Nanobody substitutions against a Sphingobacteriaceae plasmid stabilization protein

The starting design was a 122-residue nanobody that lay across the helices of a plasmid stabilization protein from Sphingobacteriaceae, with CDR3 reaching the target's N-terminal strand. All structures and binding outcomes here were computed, not measured.

Target sequence: MKLEVRWTPNAEQTFDVIYQFVLEQWGFEIAENLKLKILKTLDQISEQPFLFQESSLKDVRKAVISKYTSLFYEVLENHILLVFFWDNRQQPIF

Starting nanobody: QVQLQESGGGLVQPGGSLRLSCSASGSTDDIKKLGWYRQALGKQRELVANISSSGFPIYIDSVKGRFTISRDNAKNMVYLQMNSLKPEDTAVYFCNAETYYSEGGFKFSEYWGQGTQVTVSS

Modelled complex:
Amino acid sequence: MKLEVRWTPNAEQTFDVIYQFVLEQWGFEIAENLKLKILKTLDQISEQPFLFQESSLKDVRKAVISKYTSLFYEVLENHILLVFFWDNRQQPIF
Amino acid sequence: QVQLQESGGGLVQPGGSLRLSCSASGSTDDIKKLGWYRQALGKQRELVANISSSGFPIYIDSVKGRFTISRDNAKNMVYLQMNSLKPEDTAVYFCNAETYYSEGGFKFSEYWGQGTQVTVSS
Repeated sequence: MKLEVRWTPNAEQTFDVIYQFVLEQWGFEIAENLKLKILKTLDQISEQPFLFQESSLKDVRKAVISKYTSLFYEVLENHILLVFFWDNRQQPIF
Repeated sequence: QVQLQESGGGLVQPGGSLRLSCSASGSTDDIKKLGWYRQALGKQRELVANISSSGFPIYIDSVKGRFTISRDNAKNMVYLQMNSLKPEDTAVYFCNAETYYSEGGFKFSEYWGQGTQVTVSS
């Protein structure tokens, strides 16, 4: 049984910023490929909430989507909460 | 399900302006992105601009500074103001909606309007 996936405002905003950056640097095809990878990862997490390892943040898991992008999310009682997307080229703090 | 209806296309001279409108109806609460694609004769459909429910706009490079996307969430409308139009902007413009709603999980869906012709010629 799949868990519902819910977006925080921060997750929506960080997704958009990363998509825009990739679109500007690498063009539409590469940005769309990133979006497809993200969407596939969200589907995987909805079916297998604990597939990815816990991060250094308490109760937050880290899904590595690509070389450049990670997703941080929580598994709650009735749903998955997307917390933010992270550009892996920045200094990791998690 | 989401239904989209475009309007505002037409014939315009180079350097002119047009404003496209798109109304969304149906299951509109789940719409995360509203946007515009265009397809020129003999070419693949390409993104022009989209805008998130929070108002974050994204543009392709060729239209930056000339086109402005906006949305009215209360009316479920998205607009594309097209200024300084060029012959290269000639295409059918399609409204697009993306949803990321969960019905026992996660589901991405896209919806399309029927298109509106924009022709830029002298």

Numbering runs sequentially along each chain, without an antibody scheme, and residues belong to the nanobody unless marked as the target's.

CDR3 laid Y100, F106 and F108 over a hydrophobic patch formed by target V5, W7, L39 and L42. In CDR2, F56 and I58 rested along the helix bearing target D16 and Q20, while framework Y37 and L47 met target F28. Salt bridges joined K32 to target E12, K33 to target D16, K64 to target E24 and E98 to target K35. Each mutant was made from, and compared with, the best design so far, called the parent.

1. E98W+G104V+F106L changed CDR3, where E98 had paired with target K35, G104 had grazed target K2, and F106 had covered target V5, L39, L42 and D43. The mutant underperformed badly in silico and could not be placed reliably on the target. Losing a salt bridge, shrinking an aromatic anchor and restricting a flexible glycine position could each have contributed.

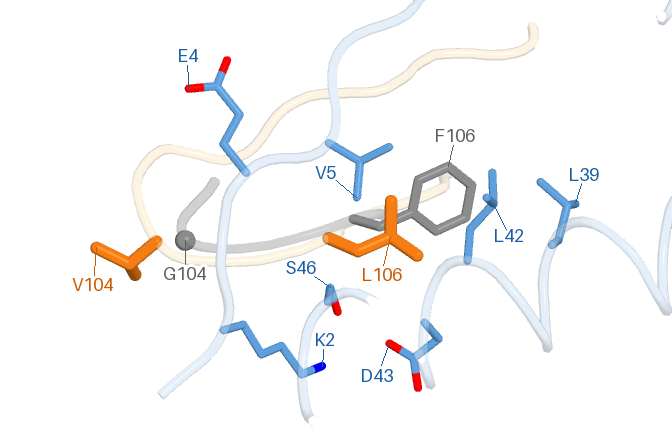
F106L and G104V near target K2, V5, L39 and L42, with old side chains in gray, new ones in orange and target residues in blue. Dashes in these pictures mark polar contacts in a single prediction; the text follows the consensus of the predictions, so the two can differ.

2. I58V+Y100I+F106K altered the CDR2 contact with target Y19 and Q20, the CDR3 tyrosine against target W7 and L39, and the phenylalanine over target V5 and L42. The combination was predicted to destabilize the complex severely. No dependable binding mode emerged. Putting lysine on a largely hydrophobic surface was a plausible cost, though it was not tested alone.

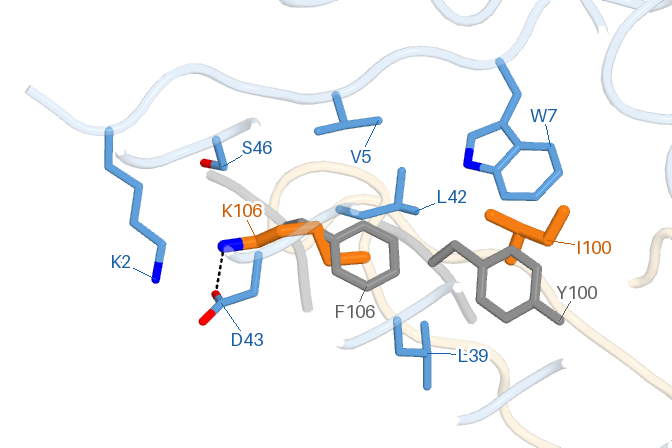
F106K and Y100I beside target V5, W7, L39 and L42.

3. Y101P replaced a CDR3 tyrosine that had no consistent contact with the target. It underperformed the parent in silico by a wide margin, leaving the nanobody's placement uncertain. Lost contacts could not explain this; proline may have restricted the loop that presented the neighboring aromatic residues.

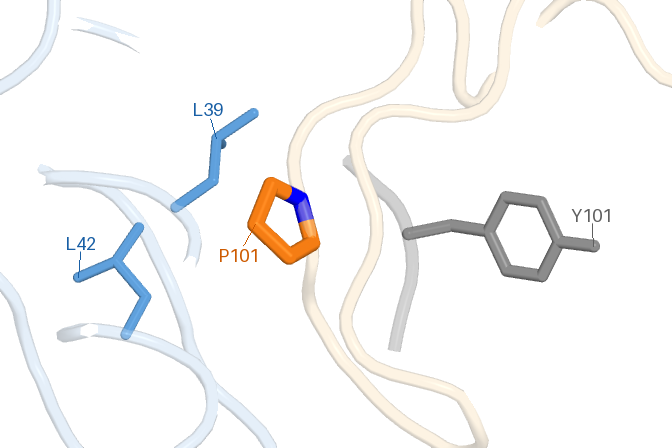
Y101P near target L39 and L42, with the mutant laid onto the parent's pose.

4. K32N exchanged the CDR1 lysine that bridged to target E12 for a shorter, neutral amide. The substitution was predicted to stabilize the complex, and this mutant became the parent. N32 only brushed target E12, but the F106 backbone gained a hydrogen bond to target S46, and F108 settled against target K35. Exposed salt bridges often contribute little, and giving this one up perhaps let CDR3 sit better.

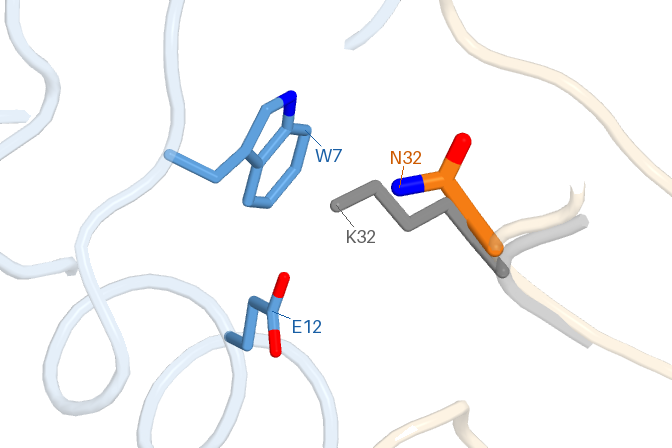
K32N alongside target W7 and E12.

5. Y101P was made on the K32N parent, in which Y101 leaned against target E4. In silico, the mutant underperformed heavily. P101 contacted target W7, L39 and L42 and made a backbone hydrogen bond to that tryptophan, but the nanobody shifted. Although S52 and S54 gained hydrogen bonds to target D16 and K33 reached target Y19, Y37 and L47 left target F28, and F56 left target V17. Those losses probably outweighed the good local fit.

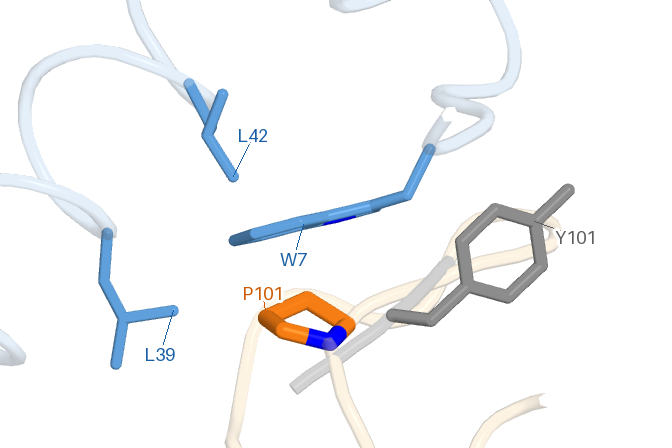
Y101P with target W7, L39 and L42, the parent superposed on the mutant's pose.

6. S53R+T99I+Y101P changed a CDR2 serine just within reach of target E12, a CDR3 threonine with no regular partner, and the tyrosine against target E4. This mutant outperformed the parent in silico, and all three substitutions were carried forward. R53 formed a salt bridge with target E12, P101 engaged target W7, L39 and L42 as in mutant 5, and I99 made no lasting contact. Hydrogen bonds appeared from N32 to target E12 and from Y100 to target D16, while F106 lost target L39 and its bond to target S46. Since proline alone had been unfavorable, it apparently needed S53R, T99I or both, perhaps because the arginine held the nanobody in register.

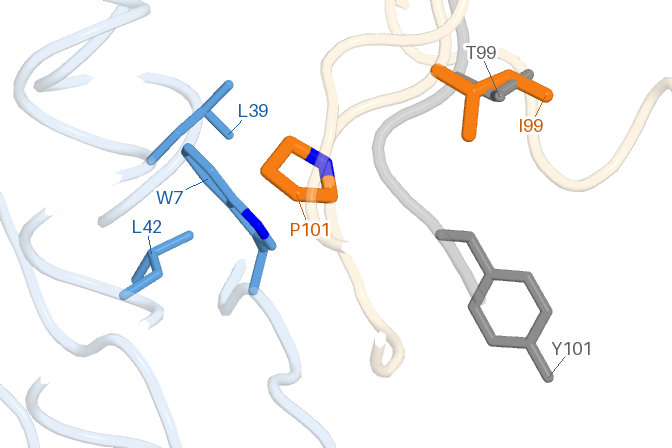
Y101P and T99I near target W7, L39 and L42, with the parent laid onto the mutant's pose.

7. F108Y added a hydroxyl to the CDR3 ring lying against target F15, K35 and L39. It was predicted to destabilize the complex. Of those partners, Y108 kept only target L39. E103 gained contacts with target V5 and R6, but Y100 lost its hydrogen bond to target D16 and P101 its packing against target W7. The polar hydroxyl probably suited this hydrophobic site poorly and displaced the loop.

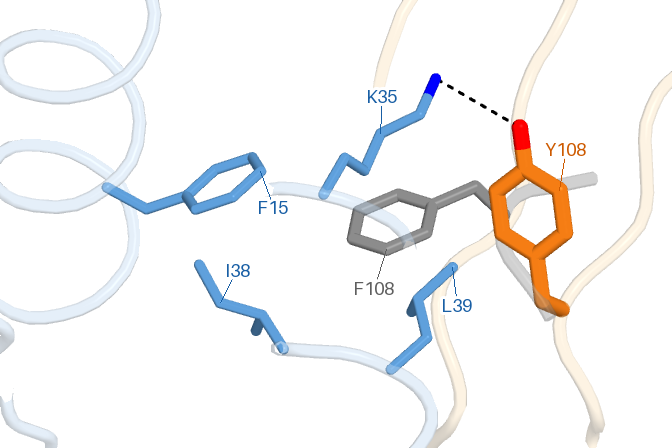
F108Y among target F15, K35, I38 and L39.

8. Y100M replaced the CDR3 tyrosine that touched target W7, E12 and F15 and hydrogen-bonded to target D16. A large destabilization was predicted, with no well-defined complex. Methionine is hydrophobic but offers neither a flat ring nor a hydroxyl, a pairing this site seemed to favor.

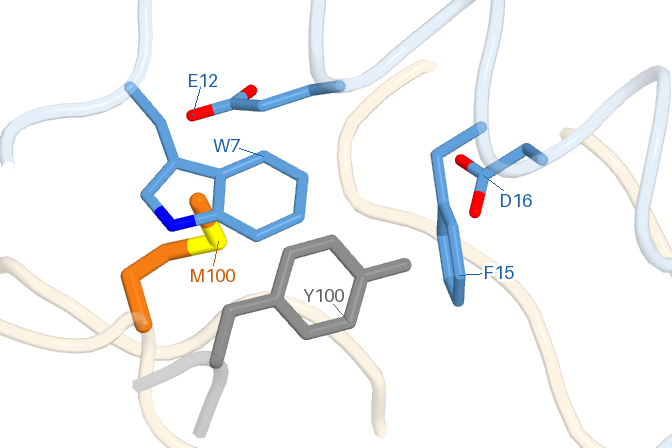
Y100M with target W7, E12, F15 and D16.

9. F56W+Y100N+S102P enlarged the CDR2 ring on target D16, V17 and Q20, shortened the tyrosine beside target W7 and F15, and replaced a serine whose backbone paired with that of target V5. The mutant greatly underperformed in silico and gave no trustworthy pose. Asparagine lacks the ring, proline cannot donate a backbone hydrogen bond, and tryptophan might have crowded the helix, but these effects could not be separated.

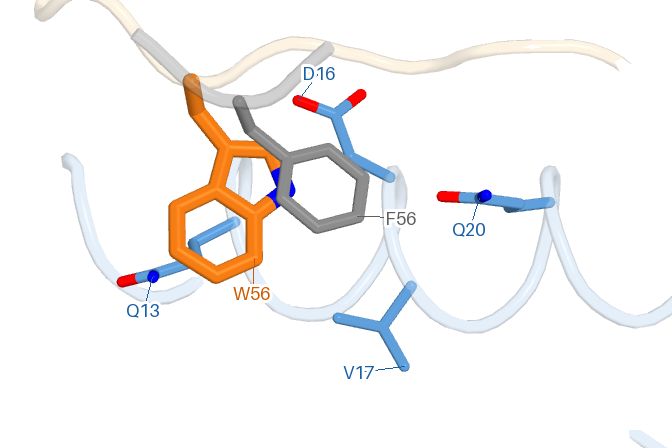
F56W beside target Q13, D16, V17 and Q20.

10. N32S+R53S+P101E changed both polar partners of target E12, along with the proline on target W7, L39 and L42. Together they were predicted to destabilize the complex. None of the new residues held a persistent contact, and Y100 lost its bond to target D16, although I58 regained target Y19 and F106 regained target L39. The serines were probably too short to reach, and glutamate was an unlikely match for a hydrophobic patch.

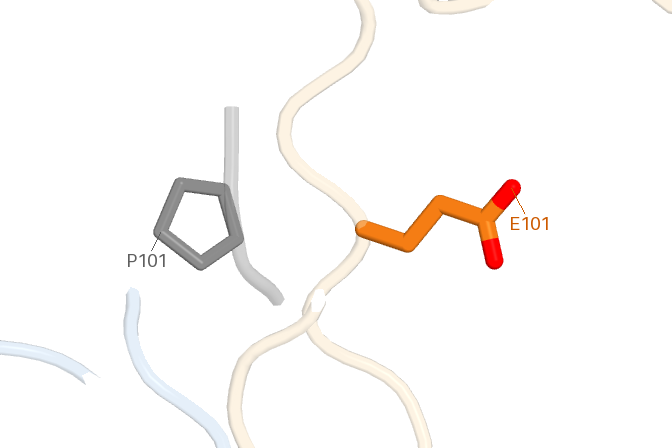
P101E, with the parent laid onto the mutant's pose and no target residues drawn.

11. E98F+P101V+F108Y altered the CDR3 salt bridge to target K35, the proline against target W7, and the ring against target F15 and L39. In silico it underperformed sharply, and its orientation was unresolved. F108Y had already been unfavorable alone; losing the charge pair and proline's backbone constraint may have added to the cost.

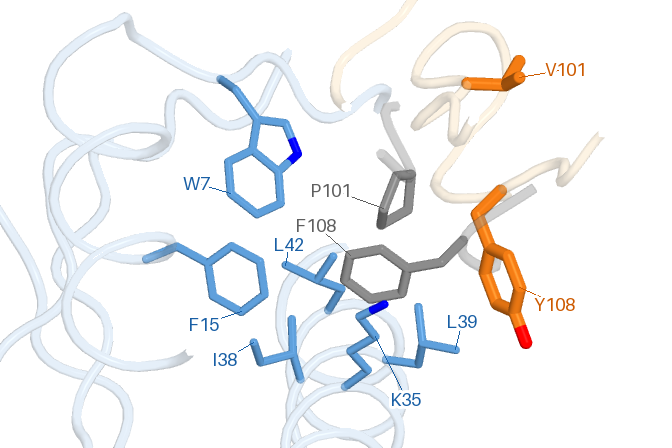
F108Y and P101V near target W7, F15, K35 and L39, with the mutant laid onto the parent's pose.

12. S52K put a long, positive side chain at a CDR2 position that had lightly touched target D16. It was predicted to destabilize the complex strongly. K52 lay against target D16 without forming a salt bridge, while F56 lost target D16 and V17 and L47 lost target F28. There was probably too little room for lysine, despite the complementary charge.

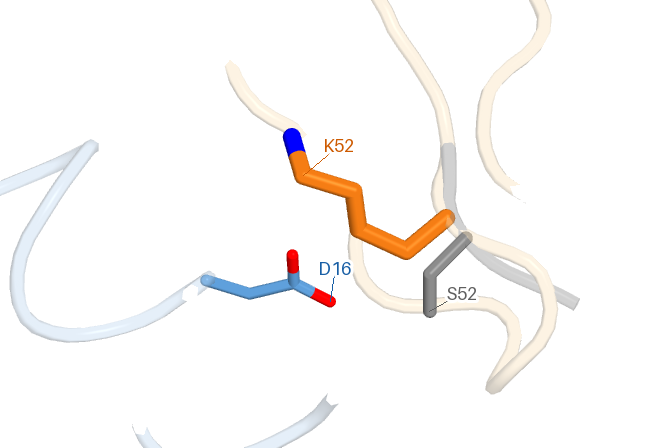
S52K next to target D16.

13. D30S+E103R+E110Q replaced three acidic residues: D30 in CDR1 had no regular contact, while in CDR3 E103 sat near target E4 and E110 near target E32. The mutant outperformed in silico and took over as the parent. R103 formed a salt bridge with target E4, Q110 skimmed target K35, and S30 remained uninvolved. Relief of repulsion between acidic groups was a likely explanation, though no single substitution could be credited.

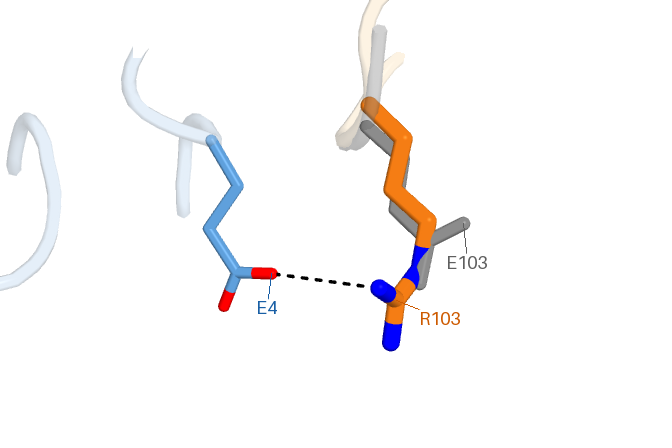
E103R alongside target E4.

14. S102I placed a branched hydrophobic side chain on the CDR3 residue whose backbone hydrogen-bonded to that of target V5. Predicted stability was essentially unchanged, and the parent was kept. I102 made the same bond, suggesting that this position worked mainly through its backbone.

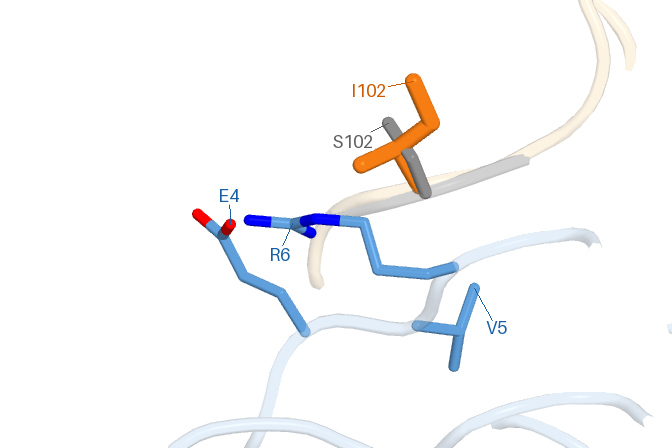
S102I beside target E4, V5 and R6.

15. S52Y+E98D+P101L enlarged the serine near target D16, shortened the acid paired with target K35, and replaced the proline on target W7, L39 and L42. The mutant underperformed severely in silico, with no credible docking arrangement. Bulk at position 52 may have interfered, as lysine seemed to, but either CDR3 substitution could also have mattered.

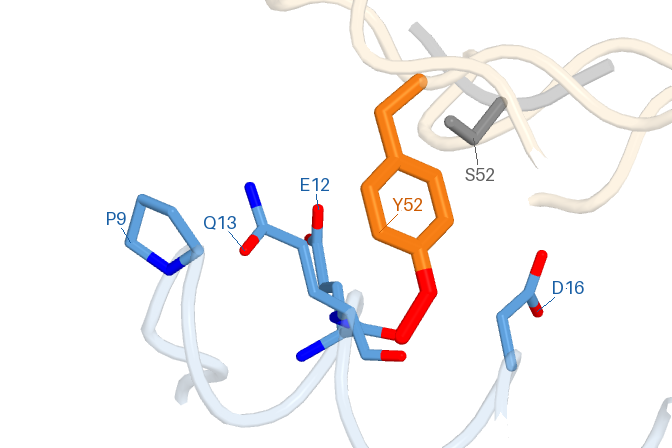
S52Y near target P9, E12, Q13 and D16.

16. F56N+S102M+F108Y changed the ring on target D16, V17 and Q20, the serine paired with target V5, and the ring on target F15, K35, I38 and L39. The prediction was a major destabilization. N56 hydrogen-bonded to target D16 and Y108 to target K35, while M102 touched target W7 in place of the backbone pairing. Meanwhile N32 and R53 lost their bonds to target E12, and Y100 its bond to target D16. The new polar contacts apparently could not repay the lost packing and disrupted network.

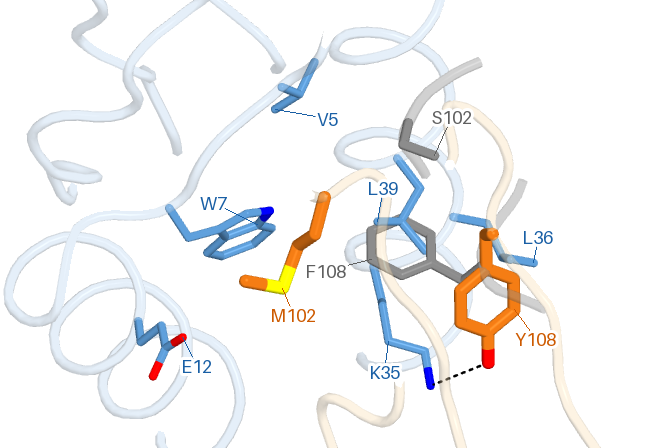
F108Y and S102M near target V5, W7, K35 and L39, the parent superposed on the mutant's pose.

17. Y100F+F106Y+F108Y removed the hydroxyl from the tyrosine bonded to target D16 and added one each to the rings over target V5 and L42 and target F15 and L39. This mutant underperformed the parent in silico. F100 stayed against target W7 and F15 without the hydrogen bond, Y106 had no stable contact, and Y108 kept target L39 while bonding to target K35. R103 gained a backbone bond to target V5, but P101 lost its packing against target W7 and L42. Hydroxyl placement seemed to matter, although the individual costs were not resolved.

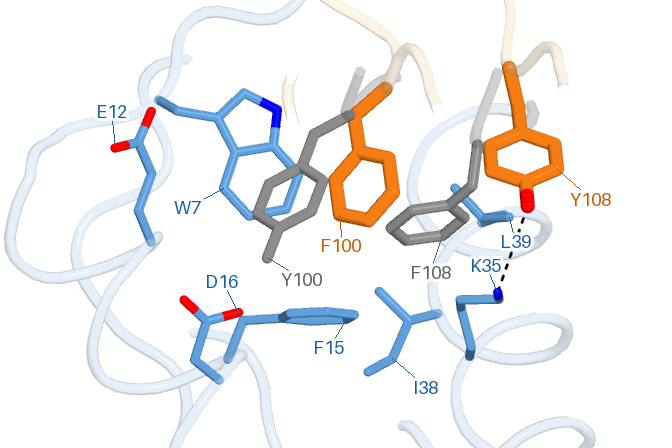
Y100F and F108Y with target W7, F15, D16, K35 and L39.

18. F56E swapped the CDR2 ring lying across target D16, V17 and Q20 for a carboxylate. The substitution was predicted to destabilize the complex. E56 found no lasting partner, probably because it could not reproduce the ring's packing and brought negative charge close to target D16.

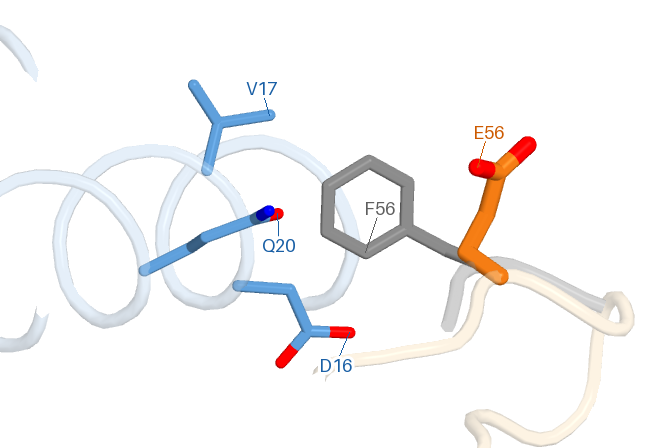
F56E beside target D16, V17 and Q20.

19. R103S replaced the CDR3 arginine that bridged to target E4. The mutant performed on a par with the parent in silico and was not carried forward. S103 still touched target E4, so the salt bridge appeared dispensable. The gain in mutant 13 more likely came from removing one or more acidic side chains than from adding arginine.

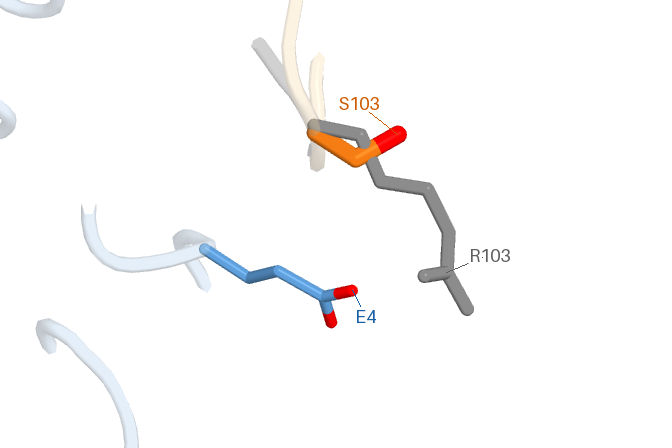
R103S next to target E4.

The best design overall was mutant 13, which carried D30S+K32N+S53R+T99I+Y101P+E103R+E110Q relative to the start. It far outperformed the starting nanobody in silico, and its interface was modelled with confidence.

Final nanobody: QVQLQESGGGLVQPGGSLRLSCSASGSTDSINKLGWYRQALGKQRELVANISRSGFPIYIDSVKGRFTISRDNAKNMVYLQMNSLKPEDTAVYFCNAEIYPSRGGFKFSQYWGQGTQVTVSS

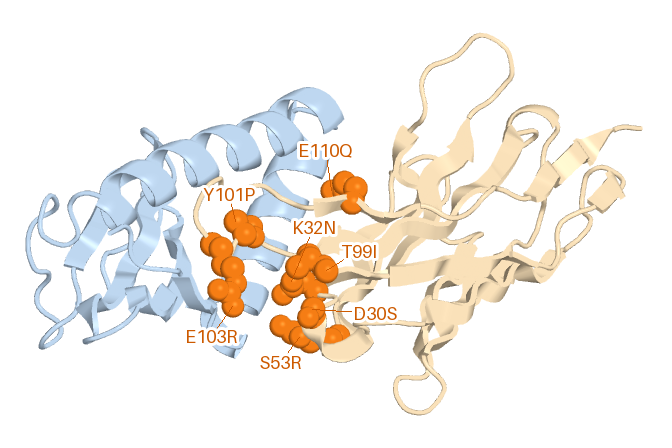
The whole final complex, with the target in pale blue, the nanobody in pale orange and side chains that differ from the start as orange spheres.

Against this target, the predictions favored a CDR3 that covered the hydrophobic patch and paired with the adjacent strand. Position 100 was best served by tyrosine, with its ring against target W7 and F15 and a hydrogen bond to target D16. Phenylalanine suited position 106, over target V5 and L42, and position 108, against target F15, I38 and L39, although 106 was never changed alone. Proline at 101 fitted against target W7, L39 and L42, but was favored only when introduced with S53R and T99I. Position 102 supplied a backbone bond to target V5 with either serine or isoleucine, and 103 accepted arginine or serine.

Around that core, the favored design kept an aromatic F56 on the helix, a small residue at 52, and framework Y37 and L47 against target F28. N32 and R53 shared target E12, while K33, K64 and E98 complemented target D16, E24 and K35, respectively. The predictions argued against bulk at 52, an acid at 56, loss of the ring at 100 and a hydroxyl at 108, and more tentatively against acids facing target E4 and E32. New local contacts were generally a poor trade when they pulled the nanobody off target F28 or broke its bonds to target E12 and D16.